# Recognizing a polar helix: an antibody Fv against antibiotic biosynthesis monooxygenase

A polar protein surface is difficult to bind, because each charged or hydrogen-bonding group that gives up water needs a replacement partner. The site studied here, on an antibiotic biosynthesis monooxygenase from Campylobacterales, posed that problem. A helix presented acidic, amide and basic side chains around a proline, with a loop, a strand and a few hydrophobic residues nearby.

Target sequence: MSIKVVLNLNVESSLKKEFLLFLDENLPNVRSFNGCKHIKVYFNEDSLTMAIDEFWENKEKHQQYIEFIKQNGLMQKLQSYLSKDLELSYFDILDI

Starting Fv: VH: EVQLVESGGGLIQPGGSLRLSCAASGLDFSISLLSWVRQAPGKGLEWVSVINNGGNTKYADSVKGRFTISRDNSKNTLYLQMNSLRAEDTAVYYCARDGMRSQSWGQGTLVTVSS VL: DIQMTQSPSSLSASVGDRVTITCQASQDIDDDLNWYQQKPGKAPKLLIYDSDTLGTGVPSRFSGSGSGTDFTFTISSLQPEDIATYYCQQQFSARPTFGQGTRLEIK

Backbone model:
């Protein structure tokens, strides 16, 4: 059963441009990761907050992706662009 | 500046095998999404295969089971192993680096499958 | 797979004309659609990404619009150097399929 994953990010103002280039290079990899169905990025310029909205086959597939980026250093690099620790949430999809 | 250079194309008989290479420079190869796209003579572009930084691969149905995409990050090289070749596989094969908002393409290498 | 259908398959127009090409996706792809220009003997060149955003260095006479399933590519005033084949491509899924292409000729 598909799930929704949401990442809430607070982007460091001095690193915004570099962060967007990082995402440009790396998000296509996520879309091709086993279990990923779709990713869309939303950004609020006034607050420098970002939502990365994802659909995955299941939580276990997303956790495998998270472990991969922890082991290869991409999670640490992702965090280096942020003014606060990222927030990650899992949601069941409701048919309403 | 990103540069992608394909090689390994040529003339092969049906049922044969061929391995294409794509040498890359000017990019962080190990984190790049890489793909093969082909174009038969006088025809449109057809996506063939993709490989991500984690080694996850996807294939077009027309080549699945016969083609294998791979990468060697130590050599900055993308490969396409093509087995059980058919006349329909005749095309110029491009390698590409796919970003969200940018792409880089090689010049292509011609594969001709003919008796 | 997501099928991309371009229309027309070919067209001829005069310098200065407004040219419109359409692309239809077999399912909702949000705005994850690219437009490419390919000149004979060359690799494709990205003109527009995310349906309506011009690539770096792309002339402003090129534009795109649409979301969901229906997309439009426009050349506001056709120039001689615009002779090419144009392709749409969805980048919504991990299998980024192309339209069949539109061959543009100048009268």
């Amino acid at each position: 059963m598909s799930i929704k994953v949401v990442l809430n990010l607070n982007v460091e103002s001095s690193l915004k441009k570099e962060f967007l280039l990082f995402l440009d290079e790396n998000l296509p990899n996520v879309r091709s990761f086993n279990g990923c169905k779709h990713i869309k990025v939303y950004f609020n310029e006034d607050s420098l907050t970002m939502a990365i909205d994802e659909f995955w086959e299941n939580k276990e597939k997303h956790q495998q992706y998270i472990e991969f980026i922890k082991q290869n250093g991409l999670m640490q690099k992702l965090q280096s662009y942020l003014s606060k620790d990222l927030e990650l949430s899992y949601f069941d999809i409701l048919d309403i | 500046e990103v540069q992608l250079v394909e090689s390994g194309g040529g003339l092969i008989q049906p049922g044969g095998s061929l391995r294409l290479s794509c040498a890359a420079s000017g990019l962080d190869f190990s984190i790049s999404l890489l793909s093969w796209v082909r174009q038969a003579p006088g025809k449109g572009l057809e996506w063939v295969s993709v490989i991500n930084n984690g080694g996850n691969t996807k294939y077009a149905d027309s080549v699945k089971g016969r083609f294998t995409i791979s990468r060697d990050n130590s050599k900055n090289t993308l490969y396409l192993q093509m087995n059980s070749l058919r006349a329909e596989d005749t095309a110029v094969y491009y390698c590409a680096r796919d970003g969200m908002r940018s792409q880089s393409w090689g010049q292509g290498t011609l594969v001709t499958v003919s008796s | 797979d997501i099928q991309m259908t371009q229309s027309p398959s070919s067209l001829s127009a005069s310098v200065g004309d407004r040219v419109t090409i359409t692309c239809q996706a077999s399912q909702d792809i949000d705005d994850d659609l690219n437009w490419y220009q390919q000149k004979p003997g060359k690799a494709p060149k990205l003109l527009i990404y995310d349906s309506d955003t011009l690539g770096t260095g792309v002339p402003s006479r090129f534009s795109g619009s649409g979301s969901g399933t229906d997309f439009t590519f426009t050349i506001s005033s056709l120039q001689p150097e615009d002779i090419a084949t144009y392709y749409c491509q969805q980048q919504f899924s991990a299998r980024p399929t192309f339209g069949q292409g539109t061959r543009l000729e100048i009268k």

Numbering runs sequentially along each chain rather than by an antibody scheme. Binder residues are marked VH or VL, and unmarked residues belong to the target. All structures were predicted, and the outcomes were computed from them rather than measured.

At the start, VH CDR-H3 met Asp24, CDR-H1 and CDR-H2 converged on Asn29, and VL reached His38 and Lys40 on the strand. Each mutant was compared with the parent, the best design up to that point.

## 1. VH Lys58Tyr, VH Ser102Gly and VL Asp32His

VH Lys58 hydrogen-bonded to the backbone of target Ser32, VH Ser102 bonded to Asp24, and VL Asp32 formed a salt bridge with Lys40. For the triple mutant, predicted binding was steady, and the parent stayed. The tyrosine kept the backbone bond and packed against Ser32, while the Asp24 bond and Lys40 bridge disappeared. Gains and losses may have cancelled.

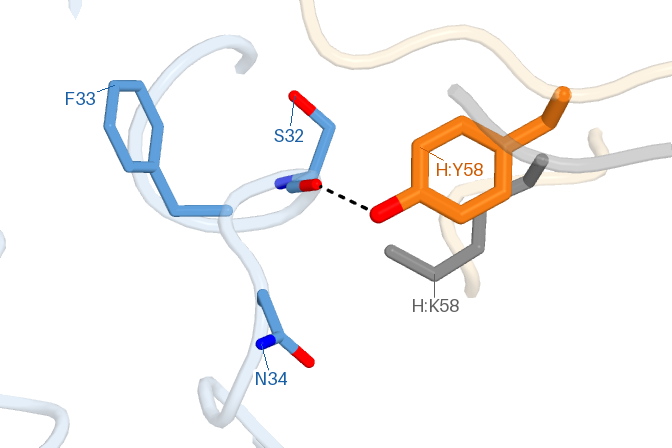
VH Lys58Tyr beside target Ser32, Phe33 and Asn34, with the old side chain gray, the new one orange and target residues blue. Each close-up shows one of several predicted models, with close polar atoms joined by dashes; a bond that most other predictions lack is treated as absent in the text.

## 2. VH Ile31Met

VH Ile31, in CDR-H1, rested against Glu25 and bonded through its backbone to Asn29. Methionine probably improved binding, according to the prediction, and was carried forward. It kept the bond but packed against Leu74 instead, and the VH Leu33 backbone also engaged Asn29. The flexible, unbranched side chain plausibly found a better partner in leucine than isoleucine had in glutamate.

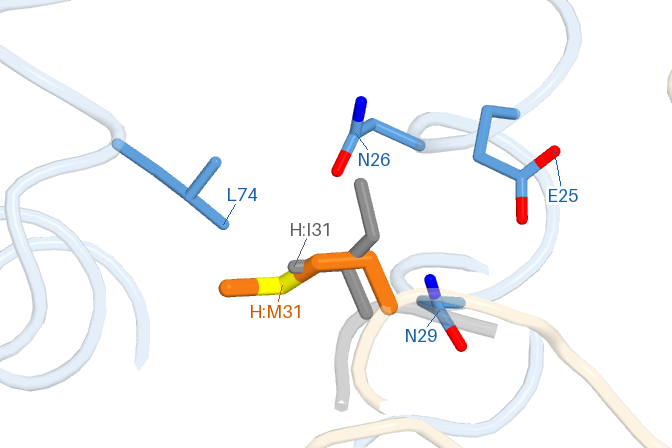
VH Ile31Met with target Glu25, Asn26, Asn29 and Leu74.

## 3. VH Asp28Lys

VH Asp28, also in CDR-H1, only grazed Glu25. Reversing its charge seemed to leave predicted affinity intact, and the parent was retained. The lysine lay near the like-charged Lys77. With an acid and a base both nearby, this peripheral position may have had little preference for either charge.

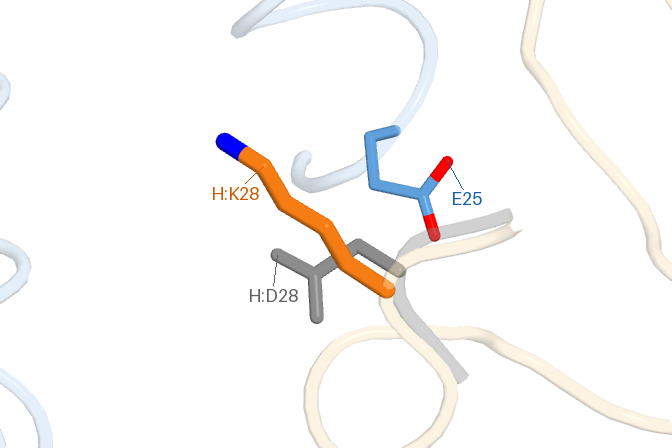
VH Asp28Lys with target Glu25.

## 4. VH Gly99Leu

VH Gly99, in CDR-H3, made only glancing contact with Asp24 and Pro28. With leucine there, the modelled interface became stronger, and the mutant became the parent. Leucine packed against Asp24 and Glu25, and CDR-H2 gained hydrogen bonds to Asn34. VH Arg97 lost its salt bridges to those acids, and VH Ser32 its bond to Glu25. Filling the space beside the helix apparently outweighed these polar contacts.

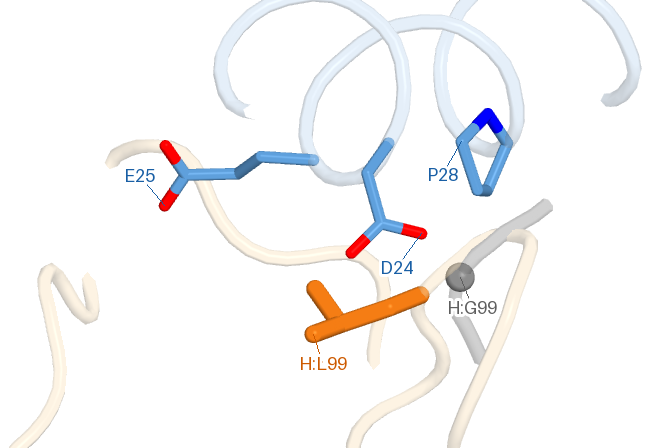
VH Gly99Leu with target Asp24, Glu25 and Pro28.

## 5. VL Phe92Tyr

VL Phe92, in CDR-L3, lay against His38. When it was replaced by tyrosine, predicted binding stayed flat, and the change was not kept. The ring still packed against His38, the hydroxyl found no partner, and VH Arg101 lost a salt bridge to Asp24. Either aromatic ring seemed adequate.

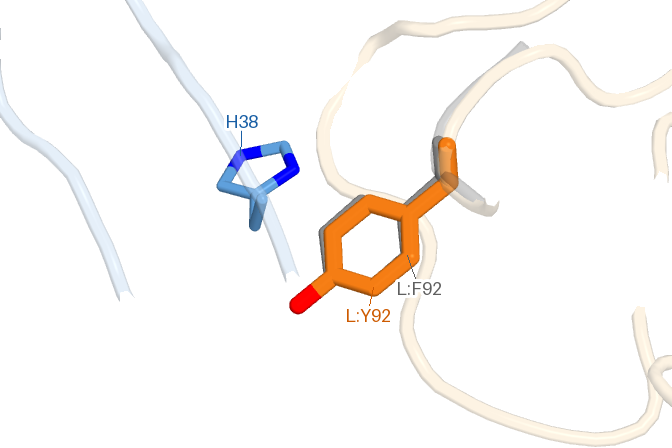
VL Phe92Tyr with target His38.

## 6. VH Met100His

VH Met100, in CDR-H3, bonded through its backbone to Asp24 and packed against Asp24, Leu27, Pro28 and Arg31. For the histidine mutant, predicted binding was lower, so methionine stayed. Histidine retained only the backbone-to-backbone bond and packing with Asp24. In this parent, the rigid ring apparently could not cover the surface that methionine had reached.

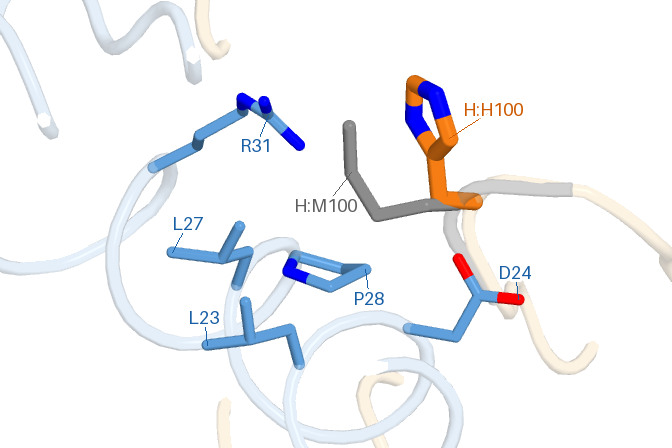
VH Met100His with target Leu23, Asp24, Leu27, Pro28 and Arg31.

## 7. VH Ser32Gly

VH Ser32, in CDR-H1, now merely brushed Glu25 and Asn29. Glycine probably impaired binding severely in the prediction and was rejected. The mutant could not be placed reliably on the target, so its contacts were unknown. Serine's slight contacts did not explain the loss, but glycine may have loosened the loop that presented backbone groups to Asn29.

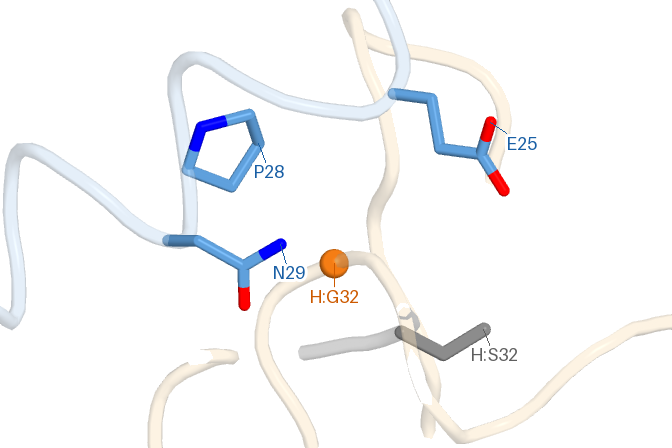
VH Ser32Gly, superposed on the parent's pose, with target Glu25, Pro28 and Asn29.

## 8. VL Gln91Lys, VL Phe92Tyr and VL Pro96Leu

In CDR-L3, VL Gln91 bonded through its backbone to Arg31, VL Phe92 packed against His38, and VL Pro96 had no stable target contact. Together the mutations seemed to enhance predicted affinity, and all were carried forward.

The lysine kept the Arg31 bond, the tyrosine added a backbone bond to His38, and the leucine remained off the target. VL Ala94 and VH Asn52 made new contacts with target Ser32. Since the tyrosine alone had been neutral, the loop may have settled differently as a whole, and no single mutation could be credited.

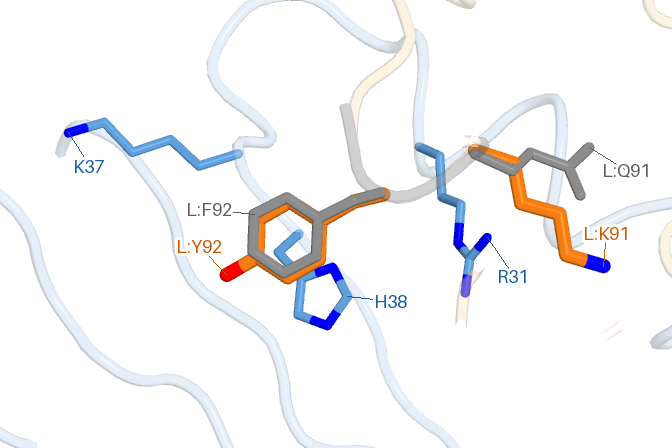
VL Phe92Tyr and VL Gln91Lys with target Arg31, Lys37 and His38.

## 9. VH Leu33Ala, VH Lys58His and VH Met100His

VH Leu33 packed against Pro28, and VH Lys58 bonded to Asn34 and the backbone of target Ser32. VH Met100 bonded to Asp24 and lay along the helix as far as Arg31. Under these mutations the modelled interface became stronger, and the mutant became the parent.

Alanine still touched Pro28 and made a backbone bond to Asn29, while VH Asp98 also reached Pro28. VH His58 exchanged the Asn34 bond for packing against Ser32. VH His100 held Asp24, touched Leu27 and hydrogen-bonded to Arg31, which lost a salt bridge to VL Asp32. Histidine had been unfavorable alone in an earlier parent, so its fit probably depended on its surroundings, perhaps including room left by the smaller alanine.

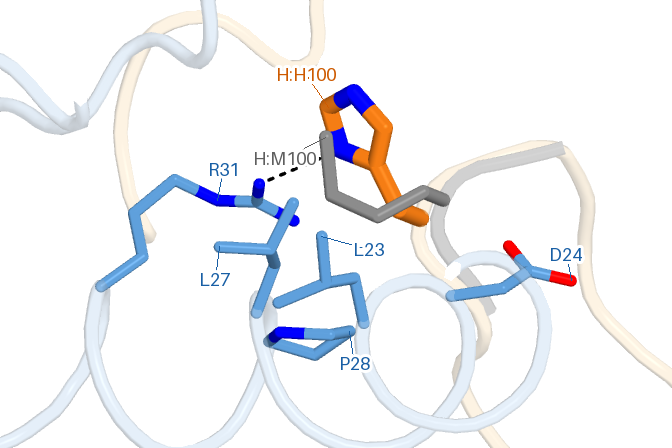
VH Met100His with target Leu23, Asp24, Leu27, Pro28 and Arg31.

## 10. VH Val50Phe

VH Val50, in CDR-H2, had no lasting contact with the target. When phenylalanine was introduced, predicted binding went down, and valine was kept. The ring reached Pro28 and target Ser32, but VH Ala33 lost its bond to Asn29 and VH Asp98 its contact with Pro28. The added bulk probably disturbed better-placed neighbors.

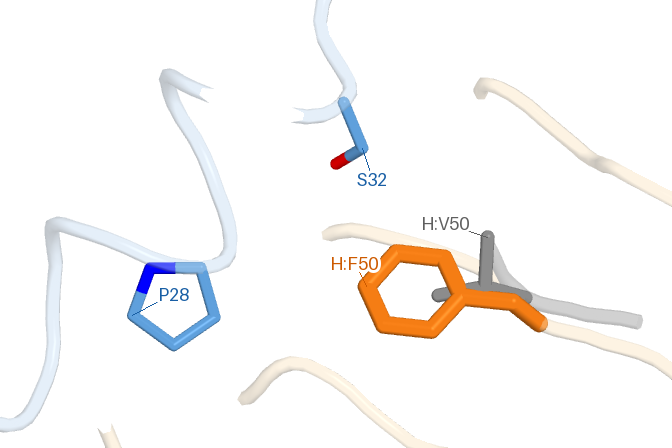
VH Val50Phe with target Pro28 and Ser32.

## 11. VH His100Arg

VH His100 bonded to Asp24 and Arg31 and packed against Asp24 and Leu27. For the arginine mutant, predicted binding was much lower, and the parent stood. Arginine formed a salt bridge with Asp24, as did VH Arg101, but the backbone bonds from position 100 and the Leu27 and Arg31 contacts vanished. Charge pairing seemed a poor substitute for close fit, and Arg31 may have repelled the new cation.

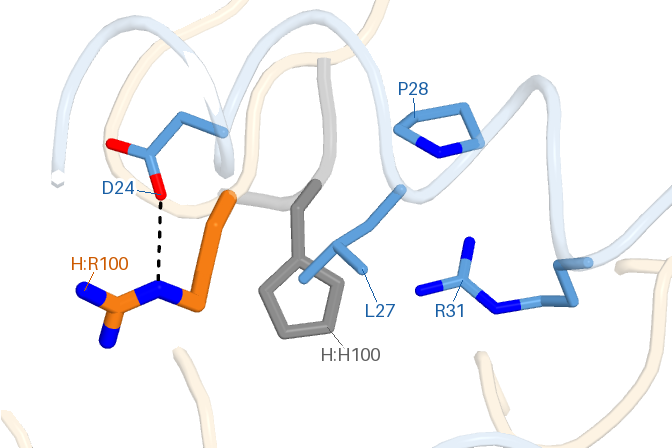
VH His100Arg with target Asp24, Leu27, Pro28 and Arg31.

## 12. VH Ser32Pro, VH Asn53His and VL Ala94Arg

VH Ser32 skimmed Asn29, VH Asn53 made a backbone bond to Asn29 and packed against it and Phe68, and VL Ala94 touched target Ser32. By prediction, the combination probably impaired binding greatly, and it was discarded. Histidine added a bond to Asn29, arginine reached Arg31 and the Cys36 backbone, and proline made little contact. These gains did not explain the outcome. Proline may have distorted CDR-H1, although its effect was not isolated.

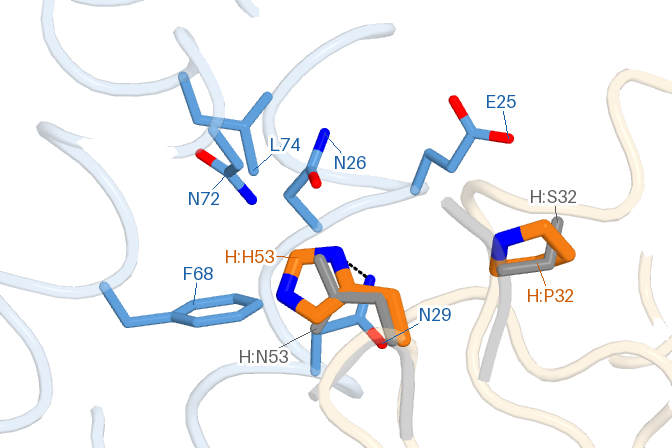
VH Asn53His and VH Ser32Pro with target Glu25, Asn26, Asn29, Phe68, Asn72 and Leu74.

## 13. VH Arg101Lys

VH Arg101, in CDR-H3, packed against Asp24 and bonded to it through the backbone. Lysine seemed to leave predicted affinity intact and was not adopted. It reproduced these contacts, suggesting that the guanidinium group was dispensable.

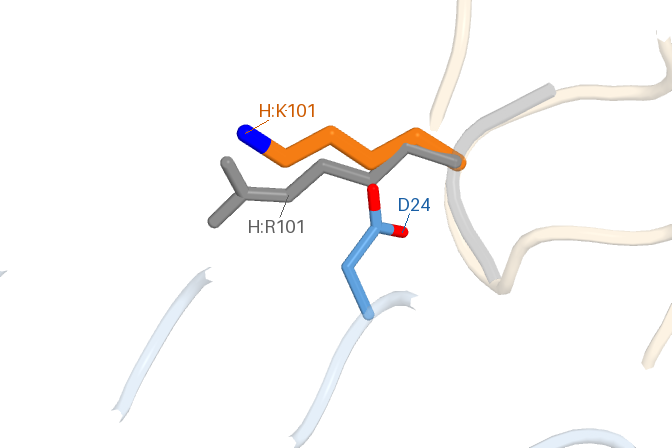
VH Arg101Lys with target Asp24.

## 14. VL Ser93Thr

VL Ser93, in CDR-L3, lay at the fringe of Arg31. With threonine, the modelled interface became neither stronger nor weaker, and serine remained. Threonine only grazed Arg31 and Lys37, so its extra methyl group probably buried little surface.

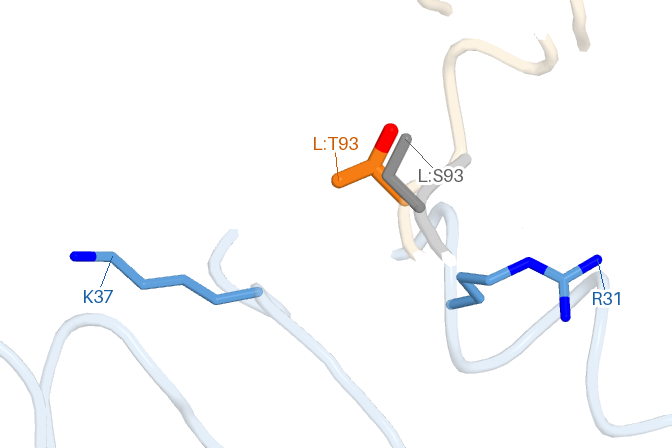
VL Ser93Thr with target Arg31 and Lys37.

## 15. VH Asn53Leu, VH Leu99Trp and VL Ser93Tyr

VH Asn53 contacted Asn29 and Phe68, VH Leu99 packed against Asp24 and Glu25, and VL Ser93 scarcely met Arg31. When all three were replaced, predicted binding went down sharply, and the parent was kept. The new residues had largely the same partners, but VH His100 lost its bond to Arg31. Tryptophan may have crowded that neighbor, though any of the mutations could have been responsible.

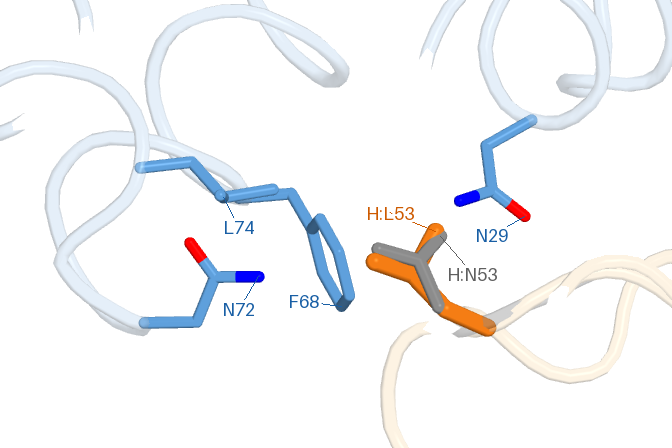
VH Asn53Leu with target Asn29, Phe68, Asn72 and Leu74.

## 16. VH Val50Tyr

VH Val50 still stood clear of the target. For the tyrosine mutant, predicted binding was much lower, and valine again stayed. Tyrosine packed against target Ser32, and VH Arg101 gained a salt bridge to Asp24. As with phenylalanine, however, VH Ala33 lost its Asn29 bond, suggesting too little room for an aromatic ring.

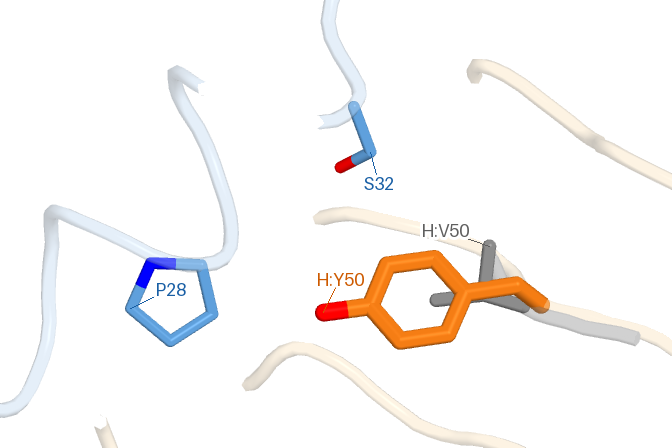
VH Val50Tyr with target Pro28 and Ser32.

## 17. VL Tyr92Pro

VL Tyr92 packed against His38 and bonded to it through the backbone. Proline probably impaired binding, as modelled, and was rejected. It only brushed Arg31, Lys37 and His38. Lacking an aromatic ring and a backbone NH, proline was presumably ill equipped to hold the histidine.

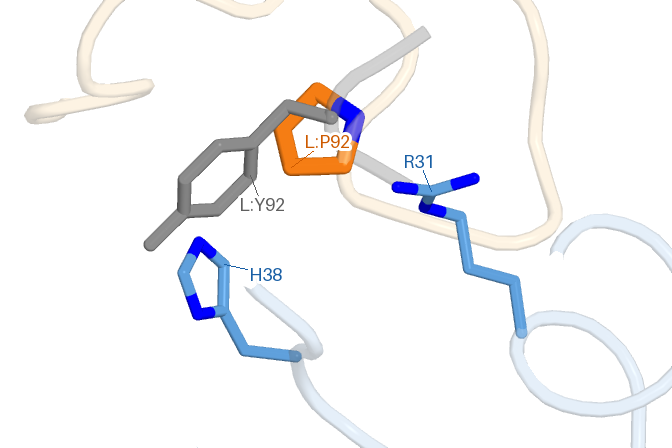
VL Tyr92Pro with target Arg31 and His38.

## 18. VH Gly54Tyr, VH Asn56Tyr and VH Asp98Ile

In CDR-H2, VH Gly54 lightly touched Phe68, and VH Asn56 packed against Phe33 and Asn34. VH Asp98, in CDR-H3, lay against Pro28. These mutations seemed to diminish predicted affinity greatly and were not kept.

VH Tyr54 packed against Phe33 and Phe68, and VH Tyr56 kept the old partners, but isoleucine lost Pro28. VH Asn53 left Phe68, VH Leu99 left Glu25, and VH His100 lost its backbone-to-backbone bond with Asp24. Either the added bulk or the loss of aspartate may have unseated CDR-H3.

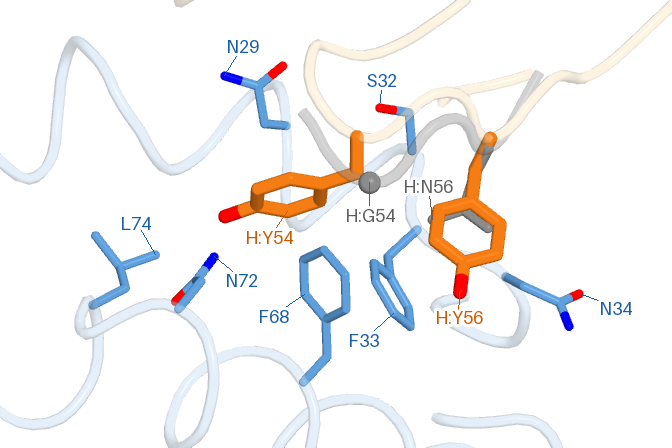
VH Gly54Tyr and VH Asn56Tyr with target Asn29, Ser32, Phe33, Asn34, Phe68, Asn72 and Leu74.

## What the target asked of a binder

The best design was mutant 9, which had a confidently modelled interface and far better predicted binding than the starting Fv. It carried Ile31Met, Leu33Ala, Lys58His, Gly99Leu and Met100His in VH, and Gln91Lys, Phe92Tyr and Pro96Leu in VL.

Final Fv: VH: EVQLVESGGGLIQPGGSLRLSCAASGLDFSMSALSWVRQAPGKGLEWVSVINNGGNTHYADSVKGRFTISRDNSKNTLYLQMNSLRAEDTAVYYCARDLHRSQSWGQGTLVTVSS VL: DIQMTQSPSSLSASVGDRVTITCQASQDIDDDLNWYQQKPGKAPKLLIYDSDTLGTGVPSRFSGSGSGTDFTFTISSLQPEDIATYYCQQKYSARLTFGQGTRLEIK

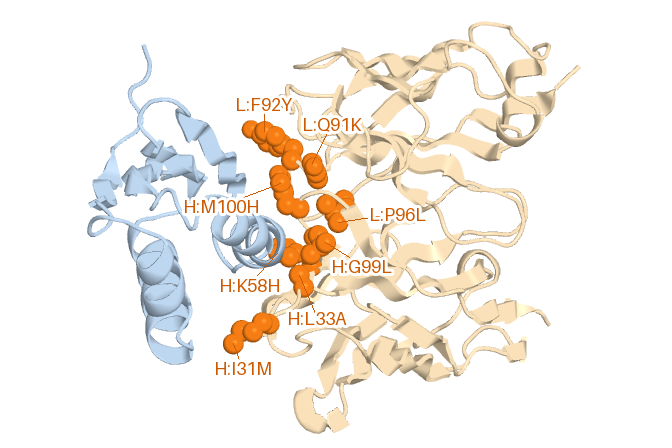
The final complex, with the target pale blue, the binder pale orange and side chains that differ from the start as orange spheres.

The predictions favored a close fit to the helix, secured largely by the binder's backbone. VH residues 31, 33 and 53 bonded in this way to Asn29, VH 100 and 101 to Asp24, and VL 91 to Arg31. The preferred side chains were methionine at VH 31, leucine at VH 99 and serine at VH 32. Histidine suited VH 100 only in a setting that included VH Ala33 and VH His58. VH Asn52 and VH His58 hydrogen-bonded to target Ser32. On the strand, His38 favored an aromatic ring at VL 92, and Lys40 paired with VL Asp31 and VL Asp32.

VH 28, VH 101 and VL 93 tolerated the single substitutions tried. The predictions argued against aromatic rings at VH 50, glycine at VH 32, arginine at VH 100 and proline at VL 92. New packing or salt bridges did not pay when they came at the cost of the backbone bonds to Asp24 and Asn29.